# An antibody Fv against a DDE-type integrase/transposase/recombinase

The starting design is an antibody Fv that lays its heavy-chain CDR3 across a helix, loop and strand of the target, with light-chain loops alongside. The target is a DDE-type integrase/transposase/recombinase from Flavobacteriaceae, possibly just one domain of it. All structures and effects here come from a prediction model, and real binding may differ.

Target: MTRVKQPLETPKVLNECWSMDFMSDLLTDGRKVRVFNVLDDCNRKAIAIEAGLRYPTRAVMETLENLKQEIGTPKYIRSDNGSEFISKTFVNWCEKNFIEIKYT

Starting design: VH: EVQLVESGGGLIQPGGSLRLSCAASGLTFDDLDQSWVRQAPGKGLEWVSVLQDDGDTNYAGSVKGRFTISRDNSKNTLYLQMNSLRAEDTAVYYCARNEFGRLRLVWGQGTTVTVSS VL: DIQMTQSPSSLSASVGDRVTITCRASQSIEMALNWYQQKPGKAPKLLIYAADRLQSGVPSRFSGSGSGTDFTLTISSLQPEDFATYYCQQRYDKPSRTFGPGTKVDIK

The predicted pose of the binder on its target:
Amino acid sequence: MTRVKQPLETPKVLNECWSMDFMSDLLTDGRKVRVFNVLDDCNRKAIAIEAGLRYPTRAVMETLENLKQEIGTPKYIRSDNGSEFISKTFVNWCEKNFIEIKYT
Amino acid sequence: EVQLVESGGGLIQPGGSLRLSCAASGLTFDDLDQSWVRQAPGKGLEWVSVLQDDGDTNYAGSVKGRFTISRDNSKNTLYLQMNSLRAEDTAVYYCARNEFGRLRLVWGQGTTVTVSS
Amino acid sequence: DIQMTQSPSSLSASVGDRVTITCRASQSIEMALNWYQQKPGKAPKLLIYAADRLQSGVPSRFSGSGSGTDFTLTISSLQPEDFATYYCQQRYDKPSRTFGPGTKVDIK
């Protein structure tokens, strides 16, 4: 397991760093659902919780673009290196918006 | 962390050719943008060429038509083929690439090309 | 291409001085500006990226500011190891990644 070293002096400002991940859950009929979570690291509150059966990269990008329009973009995004978070679309969007990706 | 090591520099006569290599090591991923930058003796940094993530290539006007940037992803290596070399191409040549996350560049140590009669 | 200028071209300063170097772009580059330090015979070292973000391992006496066309690198208290040439580089224009001409900081 490789972890990126982080400074202990984390800013106490909203929209500085977001954390993103997926979790799994089950529908009552047994099908798996993906839940996409975006949290503000400052207060650890969810700023997006979105569910879908597949939740592909396009859906991730729609969620992030909606957040950009509503509250702006962070300086950093923390994420695992899952395929949806290493896509060219996601990485290009981050670069265009001056967001540094920090993979865990 | 990504580390870049350039090689292939040397002394060459005008009109000659050299191929520079830049081997990348460490934690690497799909190469997005990779570039060559040069610095003539006593001068500033000059952008030479970029290979973009979509495969498009671009060149500074001073080298266009003479230099070719390319890569071999199986070897994680960037190349610069330099043809029709001129005295003004004398420089230390650095390769650079984006780190994952694209806001920053990592630089190699440089390789020296000297073009003289 | 986006033209980058720097001011001053050189300066002399003493250890402990506050040093300010400016970089100007011919058109808006938003926050797409990096600052590098280069010592003779060495590769450039990244100091600041995205205009105001400090690279890991770089002392906190270095800071960057600005956006759009005007950018500043500041060294709050100059140290002996800070005597070097400093370059800005725009990363806004995808086909080119032009550099400023450099600012040499010498010991007074």

H: and L: mark the antibody's heavy and light chains, each numbered sequentially; residues without a prefix are the target's.

H:Phe29 and H:Phe100 rest against Ile86, the latter also reaching Tyr103. H:Arg102 lies along the helix at Val91, hydrogen-bonds to Asn92 and pairs with Glu95. H:Leu103 nestles among Glu95, Phe98, Ile99 and Glu100, while H:Arg104 forms a salt bridge with Glu100. L:Glu30, L:Met31 and L:Ala32 gather around Phe98, and framework residue L:Tyr49 hydrogen-bonds to Glu100. L:Arg53 leans on Lys75 and hydrogen-bonds to the backbone of Lys75 and Phe98.

## Step 1: L:A32G and L:R91K

With L:A32G and L:R91K, the Fv is expected to be a stronger binder. Removing the methyl group at L:32 gives up most of its contact with Phe98. In CDR-L3, however, lysine makes a salt bridge with Glu95, which arginine only grazed. That pairing may explain the gain, though neither change is tested alone. This becomes the parent sequence, the best so far and the base for further changes.

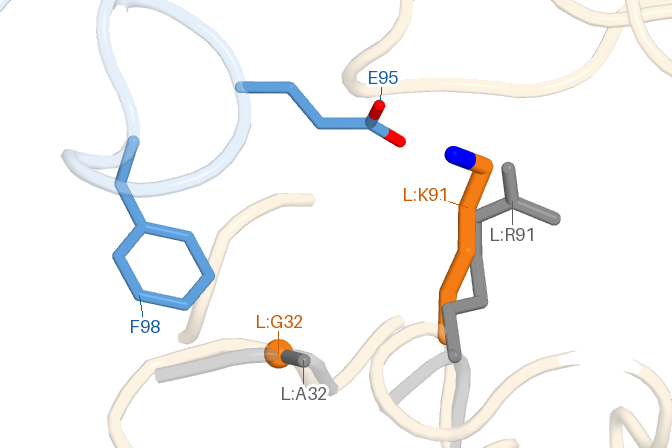
L:A32G and L:R91K near Glu95 and Phe98, with the old binder laid onto the new pose; old side chains are gray, new ones orange and target residues blue. Only one of the repeated predictions is pictured each time, with dashes for its possible hydrogen bonds; the discussion ignores those that don't recur across predictions.

## Step 2: H:R102N and L:M31E

H:R102N with L:M31E is expected to bind about as well as the parent sequence, which stays. Asparagine abandons the arginine's contacts with Val91, Asn92 and Glu95 and settles against Glu100. Glutamate at L:31 still lies against Phe98. The arginine's hold on the helix therefore seems dispensable.

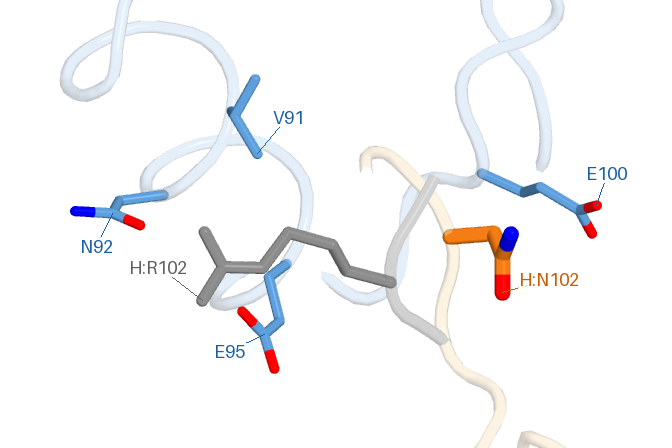
H:R102N with target Val91, Asn92, Glu95 and Glu100.

## Step 3: H:N98Q and L:R53S

H:N98Q and L:R53S give what is expected to be a much weaker binder, and are dropped. The model cannot place this variant reliably. H:Asn98 only brushed Glu95, whereas L:Arg53 held the backbone at Lys75 and Phe98. Serine is probably too short to do that, although the longer glutamine may also contribute.

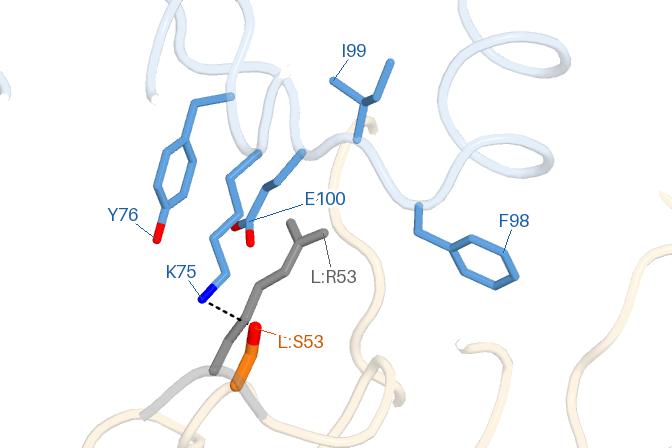
L:R53S with target Lys75, Tyr76, Phe98, Ile99 and Glu100.

## Step 4: H:L103Y and L:R53G

A much weaker binder is also expected from H:L103Y with L:R53G, so the parent sequence stands. No trustworthy pose emerges. Tyrosine may be too bulky for the leucine's place between Glu95 and Glu100, and glycine has no side chain to replace the arginine's hydrogen bonds. Either could be responsible.

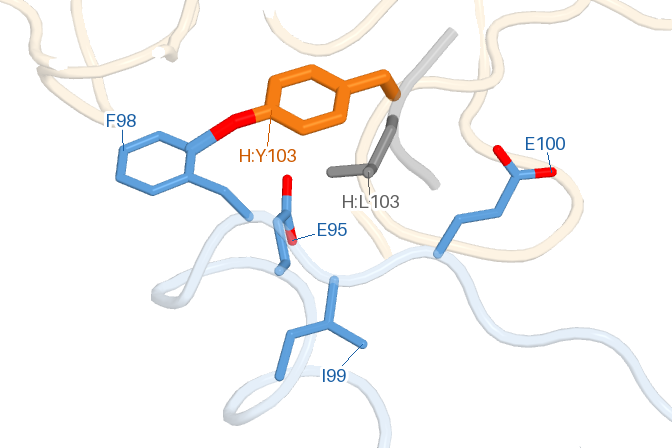
H:L103Y with target Glu95, Phe98, Ile99 and Glu100.

## Step 5: H:R102Y and L:R53E

The variant carrying H:R102Y and L:R53E is expected to be a far weaker binder and is discarded. Its position on the target is uncertain. Two positive charges disappear near an acidic surface, and glutamate cannot donate hydrogen bonds to backbone carbonyls. Step 2 tolerated losing H:Arg102, so suspicion falls on L:53 or the tyrosine's bulk.

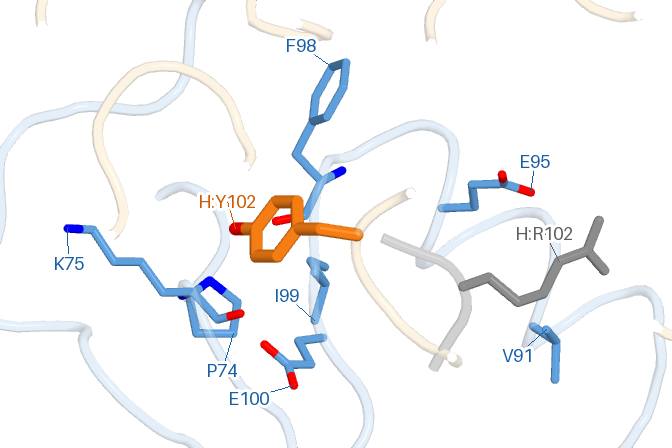
H:R102Y, with the variant laid onto the earlier design's pose, near target Lys75, Val91, Glu95, Phe98 and Glu100.

## Step 6: H:R102K and L:R97L

Combining H:R102K with L:R97L yields an Fv expected to be a stronger binder, and both are carried forward. Like the earlier asparagine, lysine leaves the helix for Glu100, but its charge allows a salt bridge. H:Asp53 now pairs with Lys88 as H:Asp31 loses contact with it, and H:Phe100 gains Val91. L:97 has no lasting target contact in either form, so any contribution from it is presumably indirect.

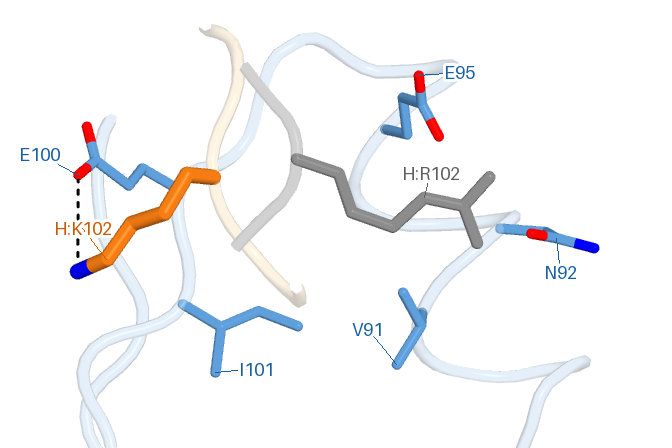
H:R102K with target Val91, Asn92, Glu95, Glu100 and Ile101.

## Step 7: H:N98D and H:F100I

H:N98D together with H:F100I is expected to make a stronger binder, which becomes the parent sequence. Isoleucine keeps the phenylalanine's contacts with Ile86, Val91 and Tyr103, so this hydrophobic patch does not need a ring. Yet the aspartate sits near like-charged Glu95, and H:Asp53 loses its salt bridge to Lys88. The contacts do not explain the gain.

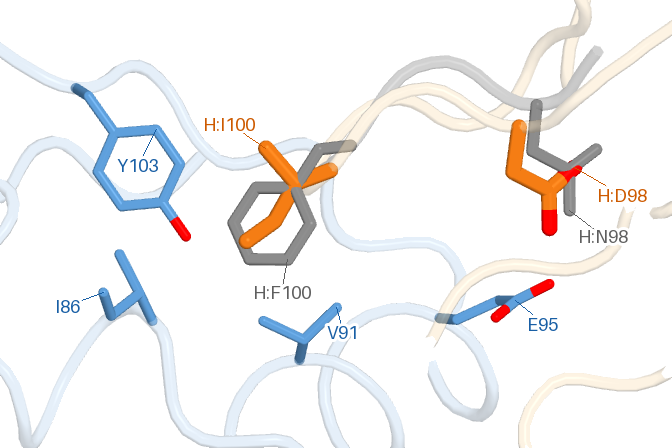
H:F100I and H:N98D with target Ile86, Val91, Glu95 and Tyr103.

## Step 8: H:L103K and L:G32I

After H:L103K and L:G32I, the design is expected to be a much weaker binder, and neither is kept. The model finds no dependable placement. Lysine brings a charge to where leucine met Phe98 and Ile99, while isoleucine adds branched bulk beside Phe98. Both could disturb the fit around this loop.

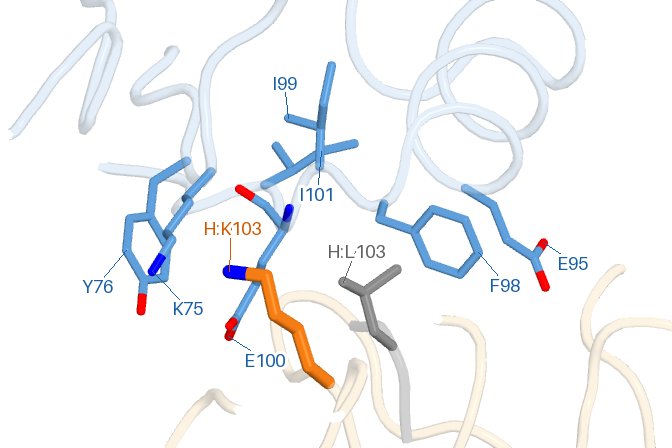
H:L103K, with the variant laid onto the earlier design's pose, near target Glu95, Phe98, Ile99 and Glu100.

## Step 9: H:L103Y and L:M31Y

Pairing H:L103Y with L:M31Y is expected to produce a far weaker binder, leaving the parent sequence unchanged. The pose is again unresolved. Two flexible aliphatic neighbours of Phe98 become rigid rings, which may crowd it. L:Arg53 is intact this time, strengthening the suspicion that tyrosine fits poorly at H:103.

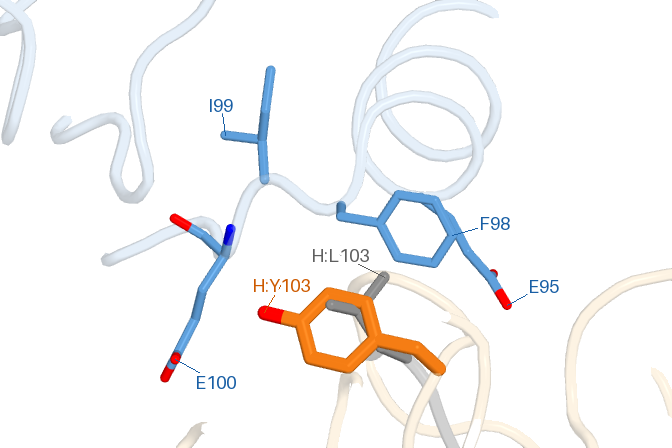
H:L103Y among target Glu95, Phe98, Ile99 and Glu100.

## Step 10: H:D53K and H:I100L

H:D53K and H:I100L leave expected binding essentially level, and are not adopted. The charge reversal moves H:53 from Lys88 to a hydrogen bond with Asn92 and a salt bridge with Glu95. Leucine covers Ile86, Val91 and Tyr103 as isoleucine did, and H:Lys102 gains a hydrogen bond to the Ile101 backbone. Extra polar contacts need not bring a net gain.

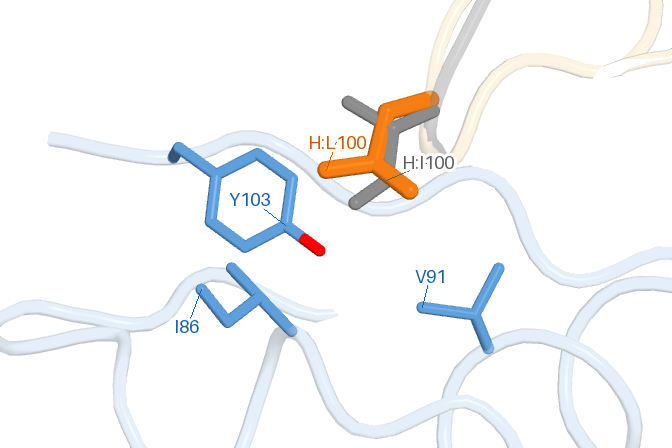
H:I100L with target Ile86, Val91 and Tyr103.

## Step 11: L:D52N and L:R53D

A weaker binder is expected from L:D52N and L:R53D, and the parent sequence stays. L:52 remains at the fringe of Lys75. Aspartate at L:53 forms a salt bridge with that lysine, and L:Tyr49 gains a hydrogen bond to Tyr76, but the arginine's backbone hydrogen bonds are gone. Those appear to be worth more than the new charge pair.

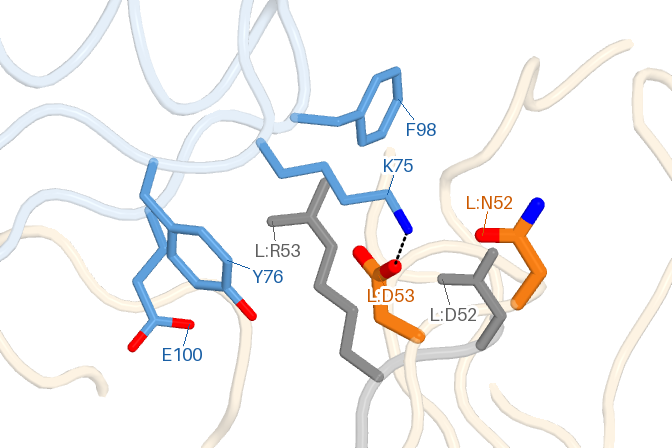
L:R53D and L:D52N with target Lys75, Tyr76, Phe98 and Glu100.

## Step 12: H:D54Y and H:G101N

With H:D54Y and H:G101N, the Fv is expected to be a weaker binder, so both are set aside. The tyrosine only skims Lys88 and Asn92. H:Gly101 made a backbone-to-backbone hydrogen bond with strand residue Ile101; asparagine lies against Glu100 instead. H:Lys102 picks up Glu95, but H:Ile100 leaves its hydrophobic patch entirely. A side chain at H:101 may prevent the loop from lying close to the strand.

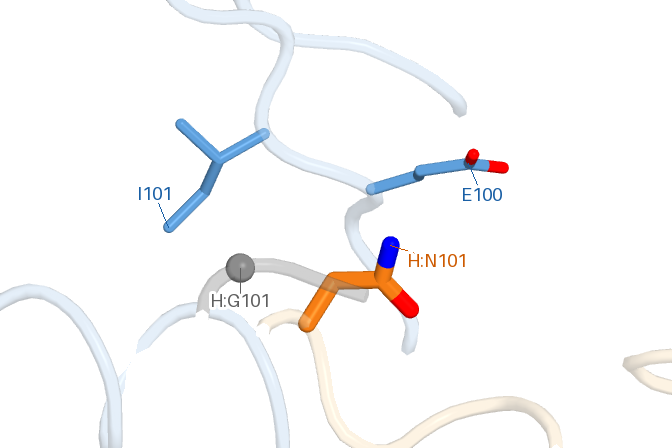
H:G101N with target Glu100 and Ile101.

## Step 13: H:L103N and L:G32V

H:L103N plus L:G32V is expected to be a much weaker binder and is not retained. No convincing pose is found. Asparagine is near leucine in size but polar, probably a poor partner for Phe98 and Ile99. Valine adds branching at L:32, so, as in step 8, the two effects cannot be separated.

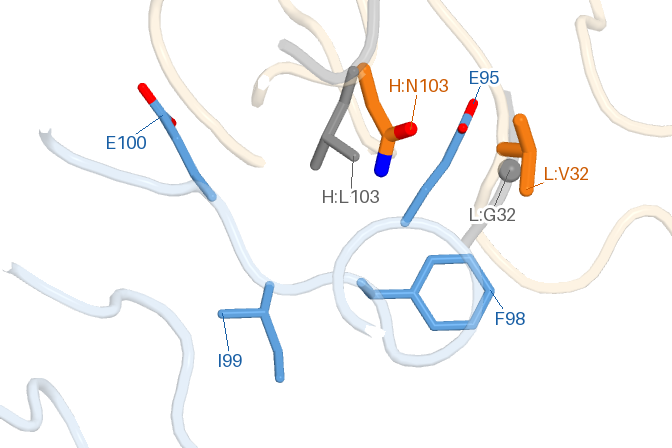
H:L103N and L:G32V with target Glu95, Phe98, Ile99 and Glu100.

## Step 14: H:L103W and L:M31R

Introducing H:L103W and L:M31R gives what is expected to be a far weaker binder, and the parent sequence holds. The model cannot settle on a placement. Tryptophan is hydrophobic but much larger than leucine, and arginine puts a long, charged side chain beside Phe98. Since L:31 accepted glutamate earlier, overfilling H:103 is the likelier cause.

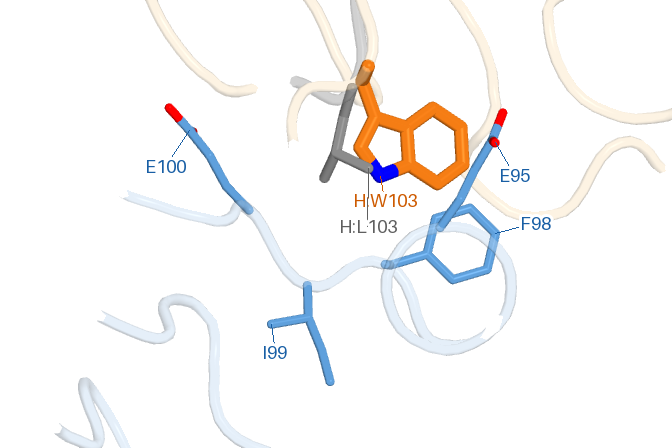
H:L103W with target Glu95, Phe98, Ile99 and Glu100.

## Step 15: H:D53N and H:I100V

Neither a stronger nor a weaker binder is expected from H:D53N with H:I100V, and they are left behind. Asparagine leaves Lys88 and just reaches Asn92, while the shorter valine loses steady contact with the hydrophobic patch. H:Asp31 forms a salt bridge with Lys88, which may compensate. Losing the patch is apparently not always costly.

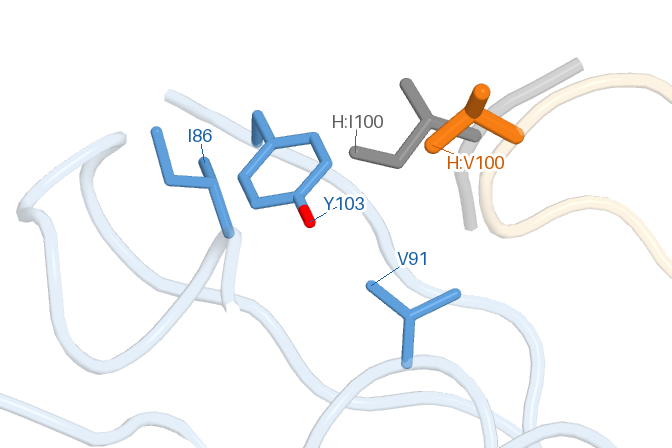
H:I100V with target Ile86, Val91 and Tyr103.

## Step 16: L:Y49F and L:R53P

The design with L:Y49F and L:R53P is expected to be a weaker binder and goes no further. Phenylalanine touches Tyr76 and Glu100 but lacks the hydroxyl that bonded to Glu100. Proline sits loosely by Lys75 and Tyr76 and cannot donate hydrogen bonds. A new backbone hydrogen bond from H:Leu103 to Glu100 seems insufficient to cover these losses.

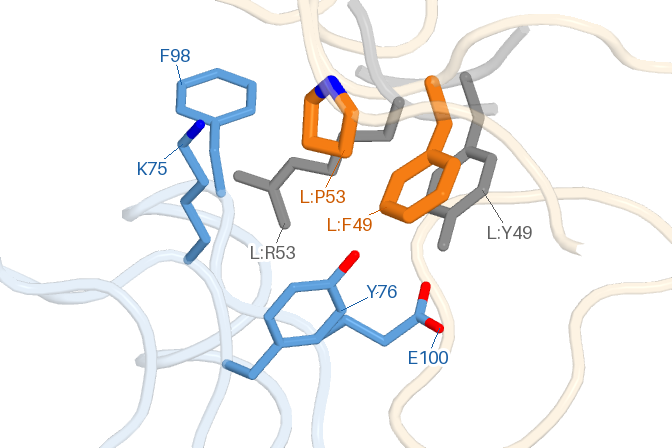
L:R53P and L:Y49F with target Lys75, Tyr76, Phe98 and Glu100.

## Step 17: H:G101D and H:L103M

H:G101D and H:L103M are expected to make a much weaker binder, so the parent sequence remains. Aspartate gives up the backbone bond to Ile101 and puts negative charge near Glu100. Methionine keeps Phe98, Ile99 and Glu100 but loses Glu95. The pose shifts and H:Ile100 leaves its patch, echoing step 12 and suggesting that losing the glycine is at least partly responsible.

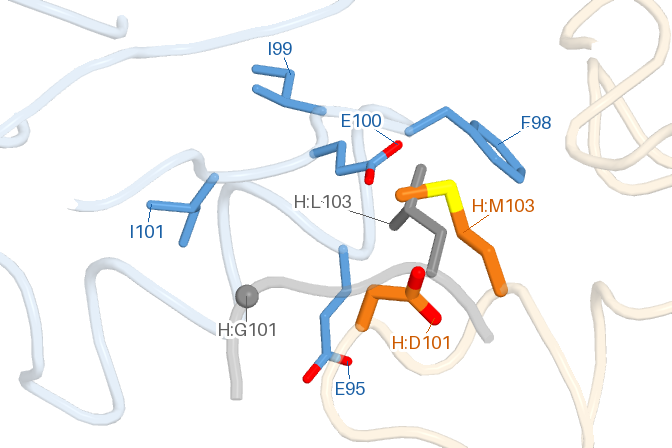
H:L103M and H:G101D with target Glu95, Phe98, Ile99, Glu100 and Ile101.

## Step 18: H:L32G and H:R104Y

H:L32G with H:R104Y is expected to be a stronger binder, and both changes are kept. H:32 makes no sustained target contact before or after, and tyrosine trades the arginine's salt bridge with Glu100 for a glancing touch. H:Lys102 already pairs with that glutamate, so the arginine may have been redundant, but the contacts do not account for the improvement.

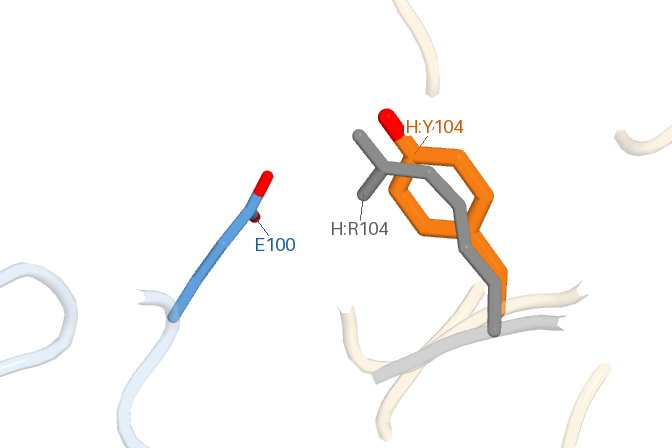
H:R104Y with target Glu100.

## The final design

The step 18 design is the best overall and is expected to be a much stronger binder than the start, although its interface is modelled with only moderate confidence. It carries H:L32G, H:N98D, H:F100I, H:R102K, H:R104Y, L:A32G, L:R91K and L:R97L.

Final design: VH: EVQLVESGGGLIQPGGSLRLSCAASGLTFDDGDQSWVRQAPGKGLEWVSVLQDDGDTNYAGSVKGRFTISRDNSKNTLYLQMNSLRAEDTAVYYCARDEIGKLYLVWGQGTTVTVSS VL: DIQMTQSPSSLSASVGDRVTITCRASQSIEMGLNWYQQKPGKAPKLLIYAADRLQSGVPSRFSGSGSGTDFTLTISSLQPEDFATYYCQQKYDKPSLTFGPGTKVDIK

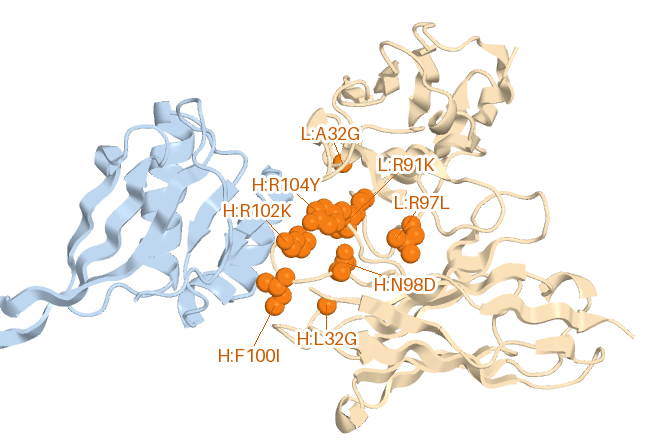
The whole final complex, with the target pale blue, the binder pale orange and side chains that differ from the start as orange spheres.

## What this target wants

The predictions favor a close fit around the target's Phe98–Ile101 stretch. Leucine suits H:103, against Phe98 and Ile99, while L:Glu30, L:Met31 and L:Tyr92 also contact Phe98. Glycine at H:101 lets the backbone bond to Ile101. Glu100 is served by lysine at H:102 and the hydroxyl of L:Tyr49, and arginine at L:53 reaches the backbone of Lys75 and Phe98.

The helix side looks more forgiving. A medium-sized aliphatic residue at H:100 covers Val91 and Tyr103, and H:Asp53 pairs with Lys88, but alternatives at both positions make little predicted difference.

The predictions argue against replacing H:Leu103, especially with aromatic, polar or charged residues, adding a side chain at H:101, or giving up L:Arg53, even for a salt bridge. Branched residues at L:32 are also suspect. Every change came with a partner, so these preferences are inferred from recurring patterns.